# Designing a minibinder against an ester cyclase

The target is an ester cyclase from the Terrabacteria group, and the sequence used here may be just one domain of it.

Target sequence: MSTEENKDLVQRYIATWNSGDLEGMAEFWSPDMVHHTRMGSHGFESVLTIVSDFMRAFPDLRFTIEDILADGDRVATRMTATGTHTGSYMGKEATGNKVSCSVFGVARVQDGKLVEHWGVTDELHLMEQVGLVPEEYLAAMA

The site is made mostly of helices and loops. It is rich in methionines and other hydrophobic side chains, with some polar and charged groups among them. The binder has 73 residues in three helices and faces the site mainly with its second and third.

Starting binder: PMTEEELLQEIFDLLFNGDVDNPAAAFEQAFEVLEKYLEENDDLSPEEKKKVIREGIPLLFLAFDYFFAKKYQ

Predicted complex (target, then binder):
């Protein structure tokens, strides 16, 4: 696929995320897909569970693409994730807090499917917004 | 009186060797211990208090990763 086709695929994938369609999102994944984060590497079934739990914690979750770049079989995105904490997240019961954090990723595309992804989320900011981390910790880093 | 080293060891034990499987509850306990230490050591300068807090931040990320791995293996 061309770089423009790869970029379009990722844009459609993010739009499917924003519609809340978990099954539709999983149709973009290769069965052999691997997702890498700071917390580890996960295959198809693990990612499905992680995403499902995240969508339960933030049912109005929405990604805004701030930048999208493509070269070869790779698509890079800088996004803002927004939502409302209305379900349990890492043991923290719903607070009703609004969350907003940066999300960066690189997706590798093969045969019209997402086959590999490297992701970074601003977890410290997210943890503070849902009340897992007191705001004093962010202040101490300044 | 508790030293900073004993504080960090107690926080480590709460996060990694405790009975609490709920990450939010474990973090809550760890922050309560830290806050009590800072209140009882009010002769520390603002910079010294910031240093103690900063030294705990890597434990937060390690604990988050530990709980995440336990949940999503």
């Amino acid at each position: 696929m061309s770089t423009e086709e790869n970029k379009d695929l990722v844009q459609r994938y993010i739009a499917t995320w924003n519609s809340g369609d978990l099954e539709g999102m999983a149709e973009f994944w290769s069965p052999d897909m691997v997702h890498h984060t700071r917390m580890g590497s996960h295959g198809f079934e693990s990612v499905l569970t992680i995403v499902s739990d995240f969508m339960r914690a933030f049912p109005d979750l929405r990604f805004t693409i701030e930048d999208i770049l493509a070269d070869g079989d790779r698509v890079a995105t800088r996004m803002t994730a927004t939502g409302t904490h209305t379900g349990s997240y890492m043991g923290k019961e719903a607070t009703g807090n609004k969350v907003s954090c940066s999300v960066f990723g690189v997706a590798r595309v093969q045969d019209g499917k997402l086959v590999e992804h490297w992701g970074v989320t601003d977890e410290l900011h997210l943890m503070e917004q849902v009340g897992l981390v007191p705001e004093e910790y962010l202040a101490a880093m300044a | 009186p508790m030293t900073e080293e004993e504080l960090l060891q107690e926080i480590f034990d709460l996060l990694f060797n405790g009975d609490v499987d709920n990450p939010a509850a474990a973090f809550e306990q760890a922050f309560e211990v830290l806050e009590k230490y800072l209140e009882e050591n009010d002769d520390l300068s603002p910079e010294e208090k910031k240093k103690v807090i900063r030294e705990g931040i890597p434990l937060l990320f390690l604990a988050f990763d530990y709980f995440f791995a336990k949940k999503y293996q």

All structures and outcomes here come from computation, and none has been measured. Each step makes a few changes to the running best and is compared with it. Changes are always to the binder, and target residues are identified as such.

Step 1. Q: What do F27G and D65A do? F27, in helix 2, rests against target L132, while D65, in helix 3, forms a salt bridge with target R38 and touches target M39. A: The pair is predicted to weaken binding sharply and is dropped. No reliable bound arrangement emerges. Losing a hydrophobic ring, losing a charge pair or putting a flexible glycine in a helix could each be responsible.

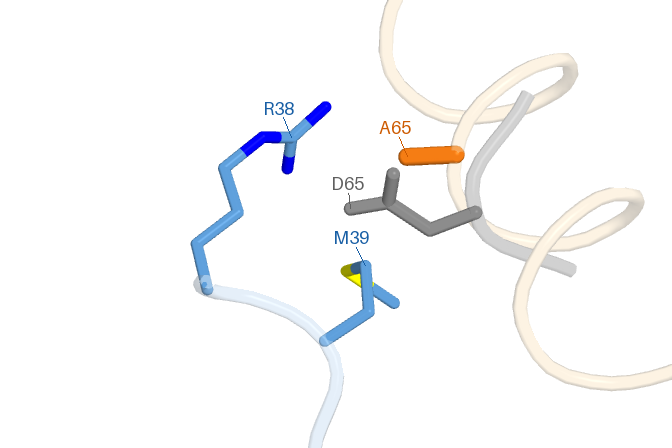
D65A beside target R38 and M39, with the old side chain gray, the new one orange and target residues blue. The close-ups each come from a single predicted structure, whose polar contacts are dashed; only those that persist from model to model count as bonds in the text.

Step 2. Q: How about L34K with F67L? L34, in helix 2, lies against target Y137, and F67, in helix 3, only grazes target M90. A: This variant underperforms in silico and is set aside. K34 hardly reaches Y137, L67 has no lasting target contact, and binder F64 and F68 lose target M39. A charged lysine may be a poor substitute for leucine beside an aromatic ring.

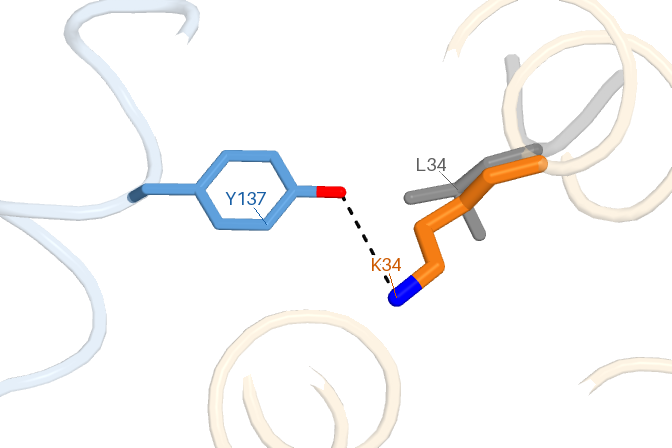
L34K and target Y137.

Step 3. Q: What follows from F31L, R54A and D65P? F31 nestles against target V133, P134 and Y137, R54 hydrogen-bonds to the backbone of target A140, and D65 pairs with target R38. A: The trio is predicted to be deleterious, so it is discarded. L31 touches only target P134 and E136. The hydrogen bond and salt bridge vanish, as does the backbone bond from binder A24 to target M90. Proline may also strain helix 3, leaving several plausible causes.

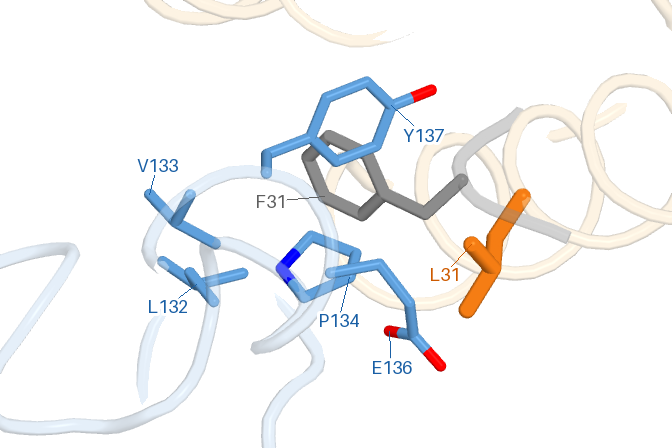
F31L with target L132, V133, P134, E136 and Y137.

Step 4. Q: What about F27W and K71V? F27 sits on target L132, and K71, late in helix 3, just brushes target D53. A: The changes are predicted to destabilize the complex severely, and neither is kept. The model finds no convincing placement for the binder. Tryptophan may be too bulky here, or valine may unsettle the helix.

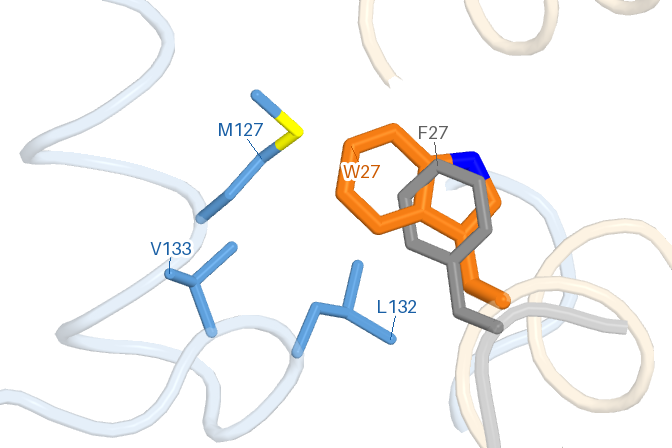
F27W near target M127, L132 and V133.

Step 5. Q: How do L34M, F61V and F67I fare? L34 touches target Y137, F61 lies against target R38 and L124, and F67 skims target M90. A: The set is predicted to be neutral, and the running best stands. M34 scarcely meets Y137, V61 keeps only L124, and I67 settles against M90. Binder F64 and F68 again lose target M39, so that loss alone probably does not explain step 2.

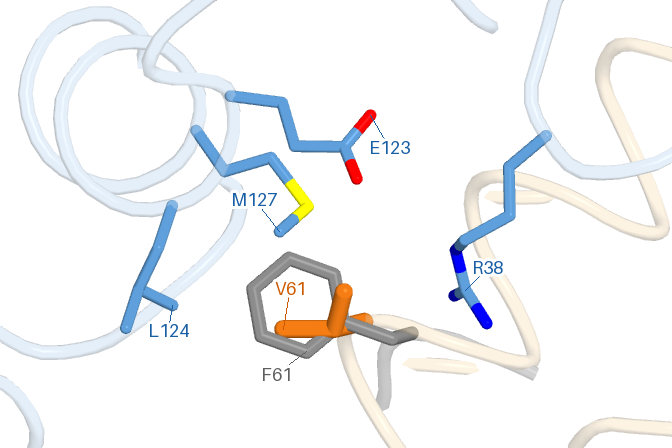
F61V with target R38, E123, L124 and M127.

Step 6. Q: What is the effect of R54F with Y72L? R54 bonds to the backbone of target A140. Y72, at the end of helix 3, touches target T49, I50 and D53 and hydrogen-bonds to target S46 and D53. A: Predicted binding weakens greatly, and the pair is rejected. There is no trustworthy complex to inspect. Both new side chains lack hydrogen-bonding groups, and leucine probably cannot replace tyrosine's mix of ring and hydroxyl.

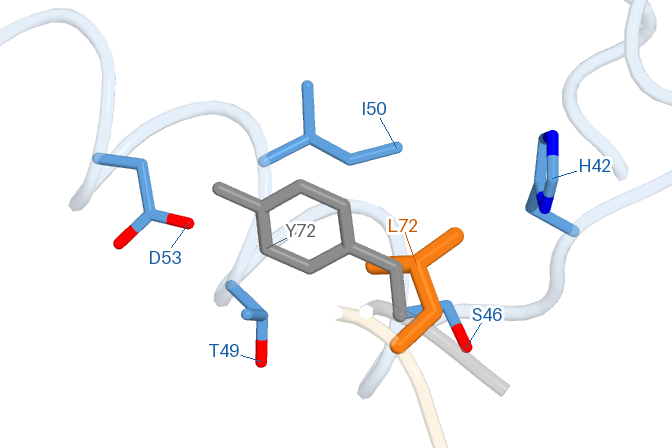
Y72L among target H42, S46, T49, I50 and D53.

Step 7. Q: And F64S with Y72I? F64, in the middle of helix 3, is surrounded by target M39, M90, E123 and M127, while Y72 lies along target T49, I50 and D53. A: This design underperforms badly in silico and goes no further. Again, no dependable binding mode appears. A small, polar serine would probably leave the methionine cluster unfilled, although losing the tyrosine could matter as much.

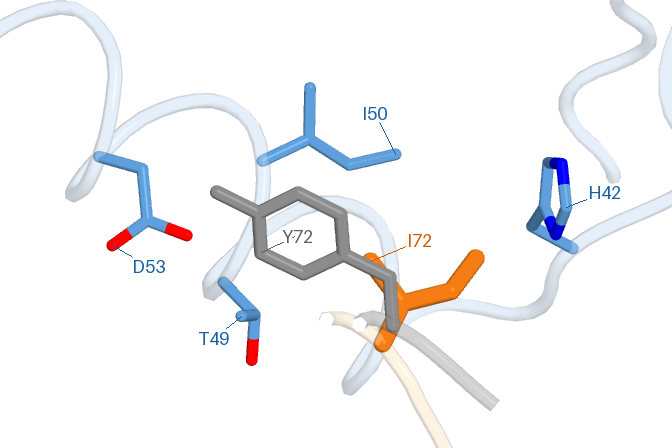
Y72I beside target H42, T49, I50 and D53.

Step 8. Q: What comes of N22T and F68W? N22, in the loop before helix 2, touches target G91. F68, in helix 3, contacts target M39, I50 and M90. A: The pair is predicted to strengthen binding and becomes the running best. T22 adds target M90. W68 keeps the old contacts, reaches target F54 and hydrogen-bonds to target H42, which also gains a backbone hydrogen bond with binder Y72. Tryptophan's larger ring and NH donor seem suited to this partly polar spot, though T22 may share the credit.

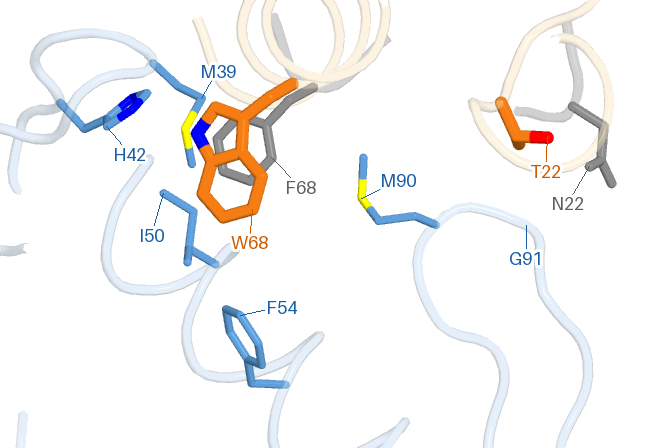
F68W and N22T with target M39, H42, I50, F54, M90 and G91.

Step 9. Q: What do A30H and K50R bring? A30, in helix 2, is marginally in touch with target Y137, and K50, in helix 3, leans on target A140. A: They make little difference in silico and are not adopted. H30 and R50 only graze those same partners. Both positions seem peripheral, and contacts gained elsewhere are accompanied by losses.

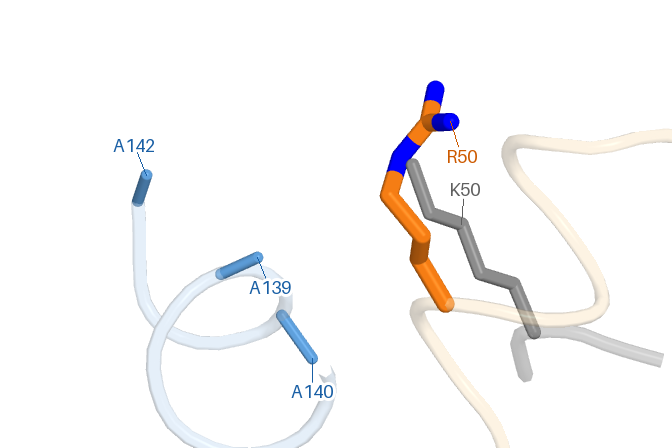
K50R near target A139, A140 and A142.

Step 10. Q: Where do P23L and F61M lead? P23, at the start of helix 2, now touches target M90 and L132, and F61 touches target L124 and M127. A: They are predicted to be beneficial, and both carry forward. L23 keeps only M90 and M61 only L124, so their own contacts do not explain the gain. Nearby, binder F27 picks up target M127, F31 regains target V133 and F64 regains target M39, while other contacts lapse. More flexible side chains may let the helices settle differently.

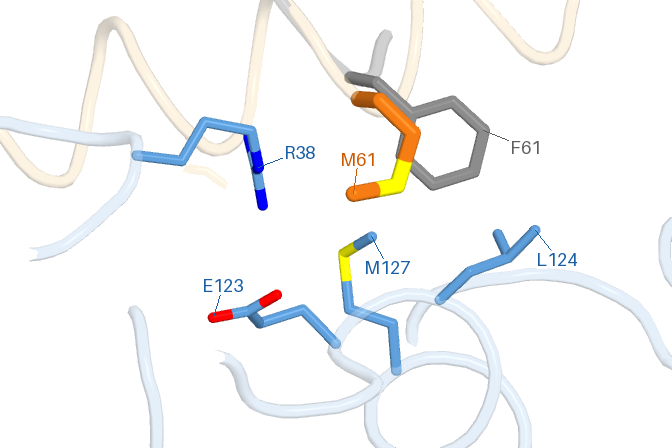
F61M alongside target R38, E123, L124 and M127.

Step 11. Q: What happens with L7I, A69N and K71L? Neither L7, in helix 1, nor A69, in helix 3, holds a steady target contact, and K71 skims target D53 and M90. A: The trio outperforms the running best in silico and replaces it. N69 hydrogen-bonds to the backbone of target M39, L71 rests on M90, and binder M61 reaches target M127. I7 stays off the interface. The new bond and the hydrophobic partner for M90 are plausible contributors, but neither is tested alone.

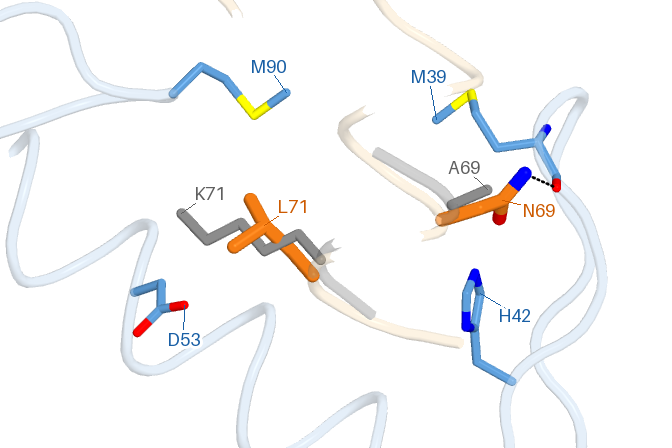
K71L and A69N with target M39, H42, D53 and M90.

Step 12. Q: How does the design respond to L60I and F67M? In helix 3, L60 meets target V133 and F67 lightly brushes target M90. A: Binding is predicted to weaken, so both are left behind. I60 adds target Y137 and M67 contacts M90, but binder W68 loses M90 and R54 loses target M141. The new contacts may come at the expense of more useful ones.

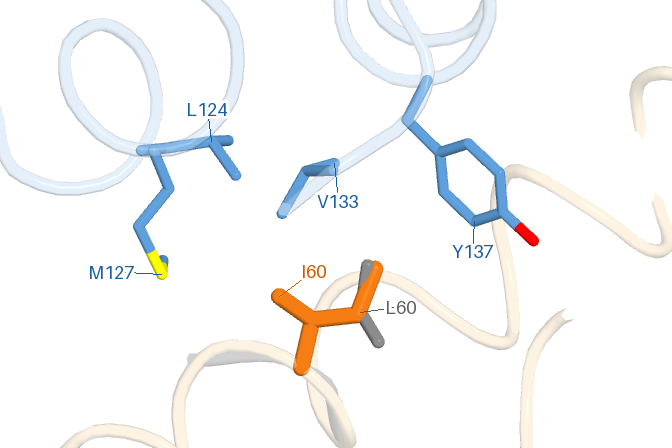
L60I with target L124, M127, V133 and Y137.

Step 13. Q: What about F64W with D65E? F64 sits among target M39, M90, E123 and M127, and D65 has its salt bridge to target R38. A: The predicted effect is deleterious, and the running best is retained. W64 keeps every partner and adds target Y89, while E65 preserves the salt bridge. The contacts offer no explanation, though the larger side chains might fit with some strain.

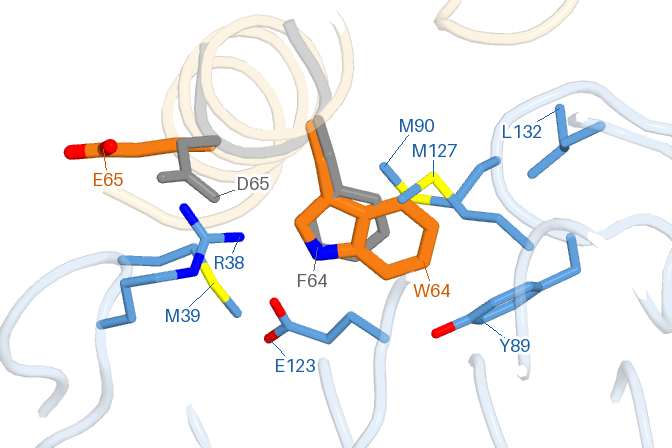
F64W and D65E amid target R38, M39, Y89, M90, E123, M127 and L132.

Step 14. Q: How do W68Y and Y72P play out? W68 touches target M39, I50 and M90 and bonds to target H42. Y72 spans target T49, I50 and D53, with hydrogen bonds to target H42, S46 and D53. A: The pair is predicted to destabilize the complex and is abandoned. Y68 retains only M39, P72 barely reaches T49, and binder L71 loses M90. This end of helix 3 gives up most of its packing and hydrogen bonding, which likely accounts for the drop.

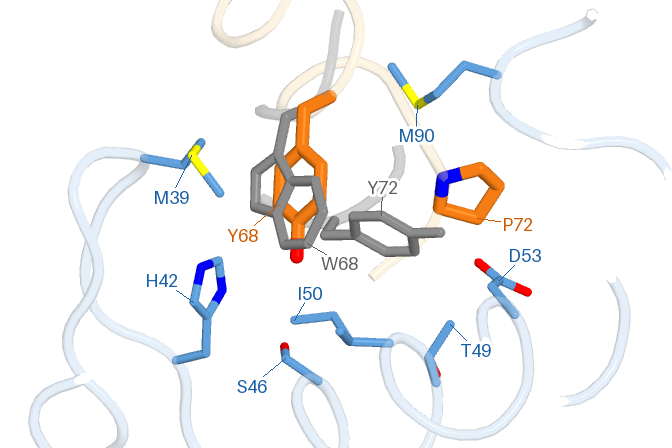
W68Y and Y72P with target M39, H42, S46, T49, I50, D53 and M90.

Step 15. Q: What do V20H, F27L and Q73N do together? V20 and Q73, both outside the helices, have no persistent target contacts, while F27 now covers target M127, L132 and V133. A: The outcome is predicted to be neutral, and nothing carries forward. L27 keeps only L132, but binder L23 also reaches that residue and N73 hydrogen-bonds to target H42. Position 27 apparently tolerates a medium-sized hydrophobic side chain, at least in this company.

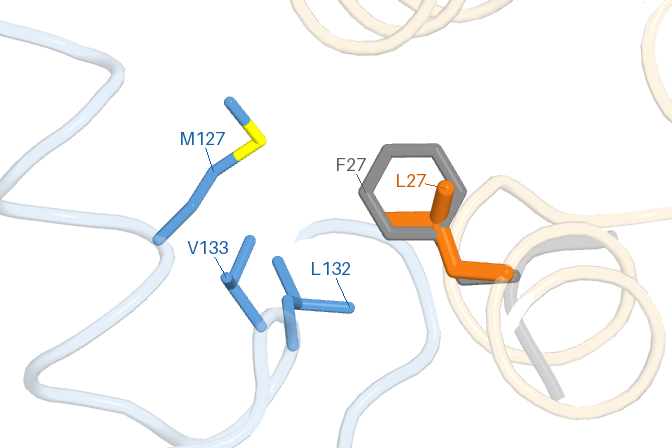
F27L facing target M127, L132 and V133.

Step 16. Q: What results from L23M and Y72R? L23 rests on target M90, and Y72 has its network with target H42, S46, T49, I50 and D53. A: The variant underperforms by a wide margin in silico and is dropped. M23 adds target M127 and L132. R72 is left with just a salt bridge to D53, and binder W68 loses its bond to H42. A charge pair seems a poor trade for the tyrosine network, though M23 could also be at fault.

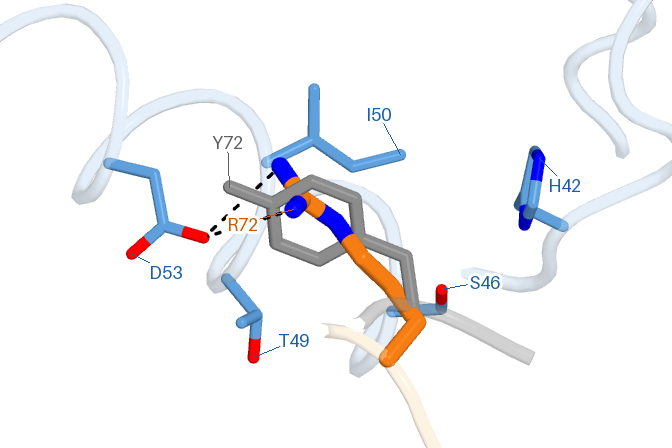
Y72R near target H42, S46, T49, I50 and D53.

Step 17. Q: How about L23F, A24G and W68H? L23 touches target M90. A24 shares a backbone hydrogen bond with M90 and lies against target G91 and K92. W68 contacts target M39, H42, I50 and M90. A: A large loss in binding is predicted, and the set is discarded. F23 adds target M127 and L132, but G24 keeps only the backbone bond, H68 loses I50 and H42, and binder F31 slips off target V133 and Y137. Thinner packing in several places probably outweighs the gains, which include a salt bridge from binder E28 to K92.

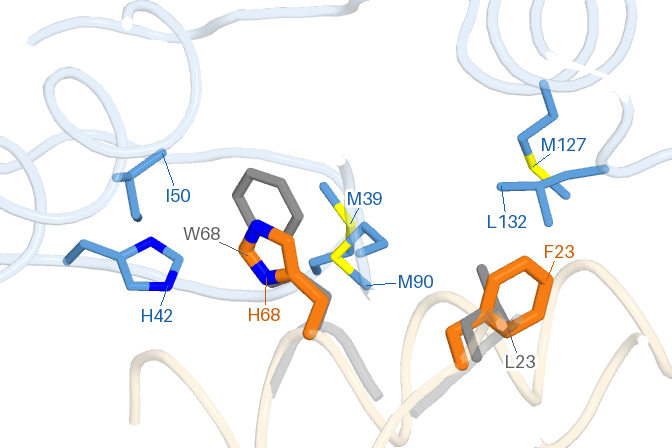
W68H and L23F with target M39, H42, I50, M90, M127 and L132.

Step 18. Q: What is the effect of E35F and R54L? E35, in helix 2, sits near the like-charged target E136, and R54 now leans on target M141. A: Predicted binding is about unchanged, so the running best stays. F35 removes the like-charge pairing and touches target P134, E136 and Y137, while L54 keeps M141. The contacts look favorable and do not explain the flat result.

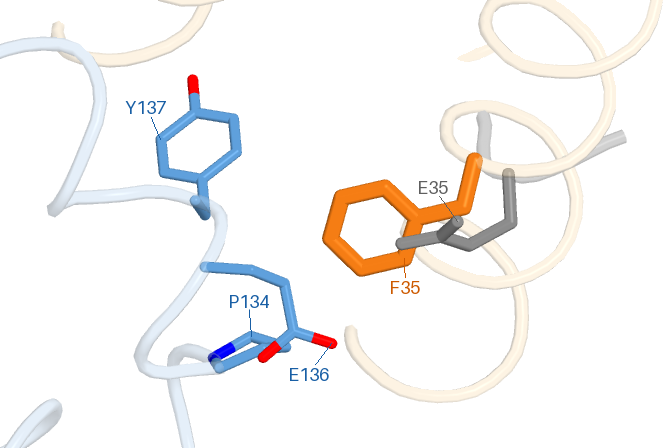
E35F beside target P134, E136 and Y137.

The best design overall is the one from step 11, carrying L7I, N22T, P23L, F61M, F68W, A69N and K71L. It far outperforms the starting binder in silico, and its interface is predicted with confidence.

Final binder: PMTEEEILQEIFDLLFNGDVDTLAAAFEQAFEVLEKYLEENDDLSPEEKKKVIREGIPLLMLAFDYFWNKLYQ

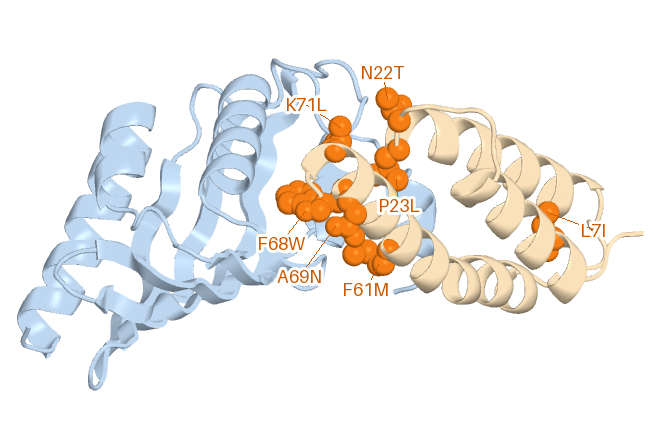
The whole final complex, with the target pale blue, the binder pale orange and the side chains that differ from the start as orange spheres.

So what does this target want? Since changes always come in groups, preferences at single positions are inferences. The predictions favor three aromatic anchors on binder helix 3: phenylalanine at 64 among target M39, M90 and M127, tryptophan at 68 to combine packing with a hydrogen bond to target H42, and tyrosine at 72 against target T49, I50 and D53. Around them, they favor D65 paired with target R38, N69 bonded to the target M39 backbone, and hydrophobic M61 and L71.

On binder helix 2, the favored arrangement has L23 and A24 against the target M90 loop, phenylalanine or perhaps leucine at 27, and F31 over target V133, P134 and Y137. Positions 30, 35 and 50 appear more forgiving.

The predictions argue against replacing Y72, shrinking W68, or changing F64 to serine or tryptophan. Designs with glycine at 24 or 27, tryptophan at 27, lysine at 34 or proline at 65 also fare poorly in silico. Extra contacts alone are no assurance of stronger predicted binding, especially when they disturb the anchors.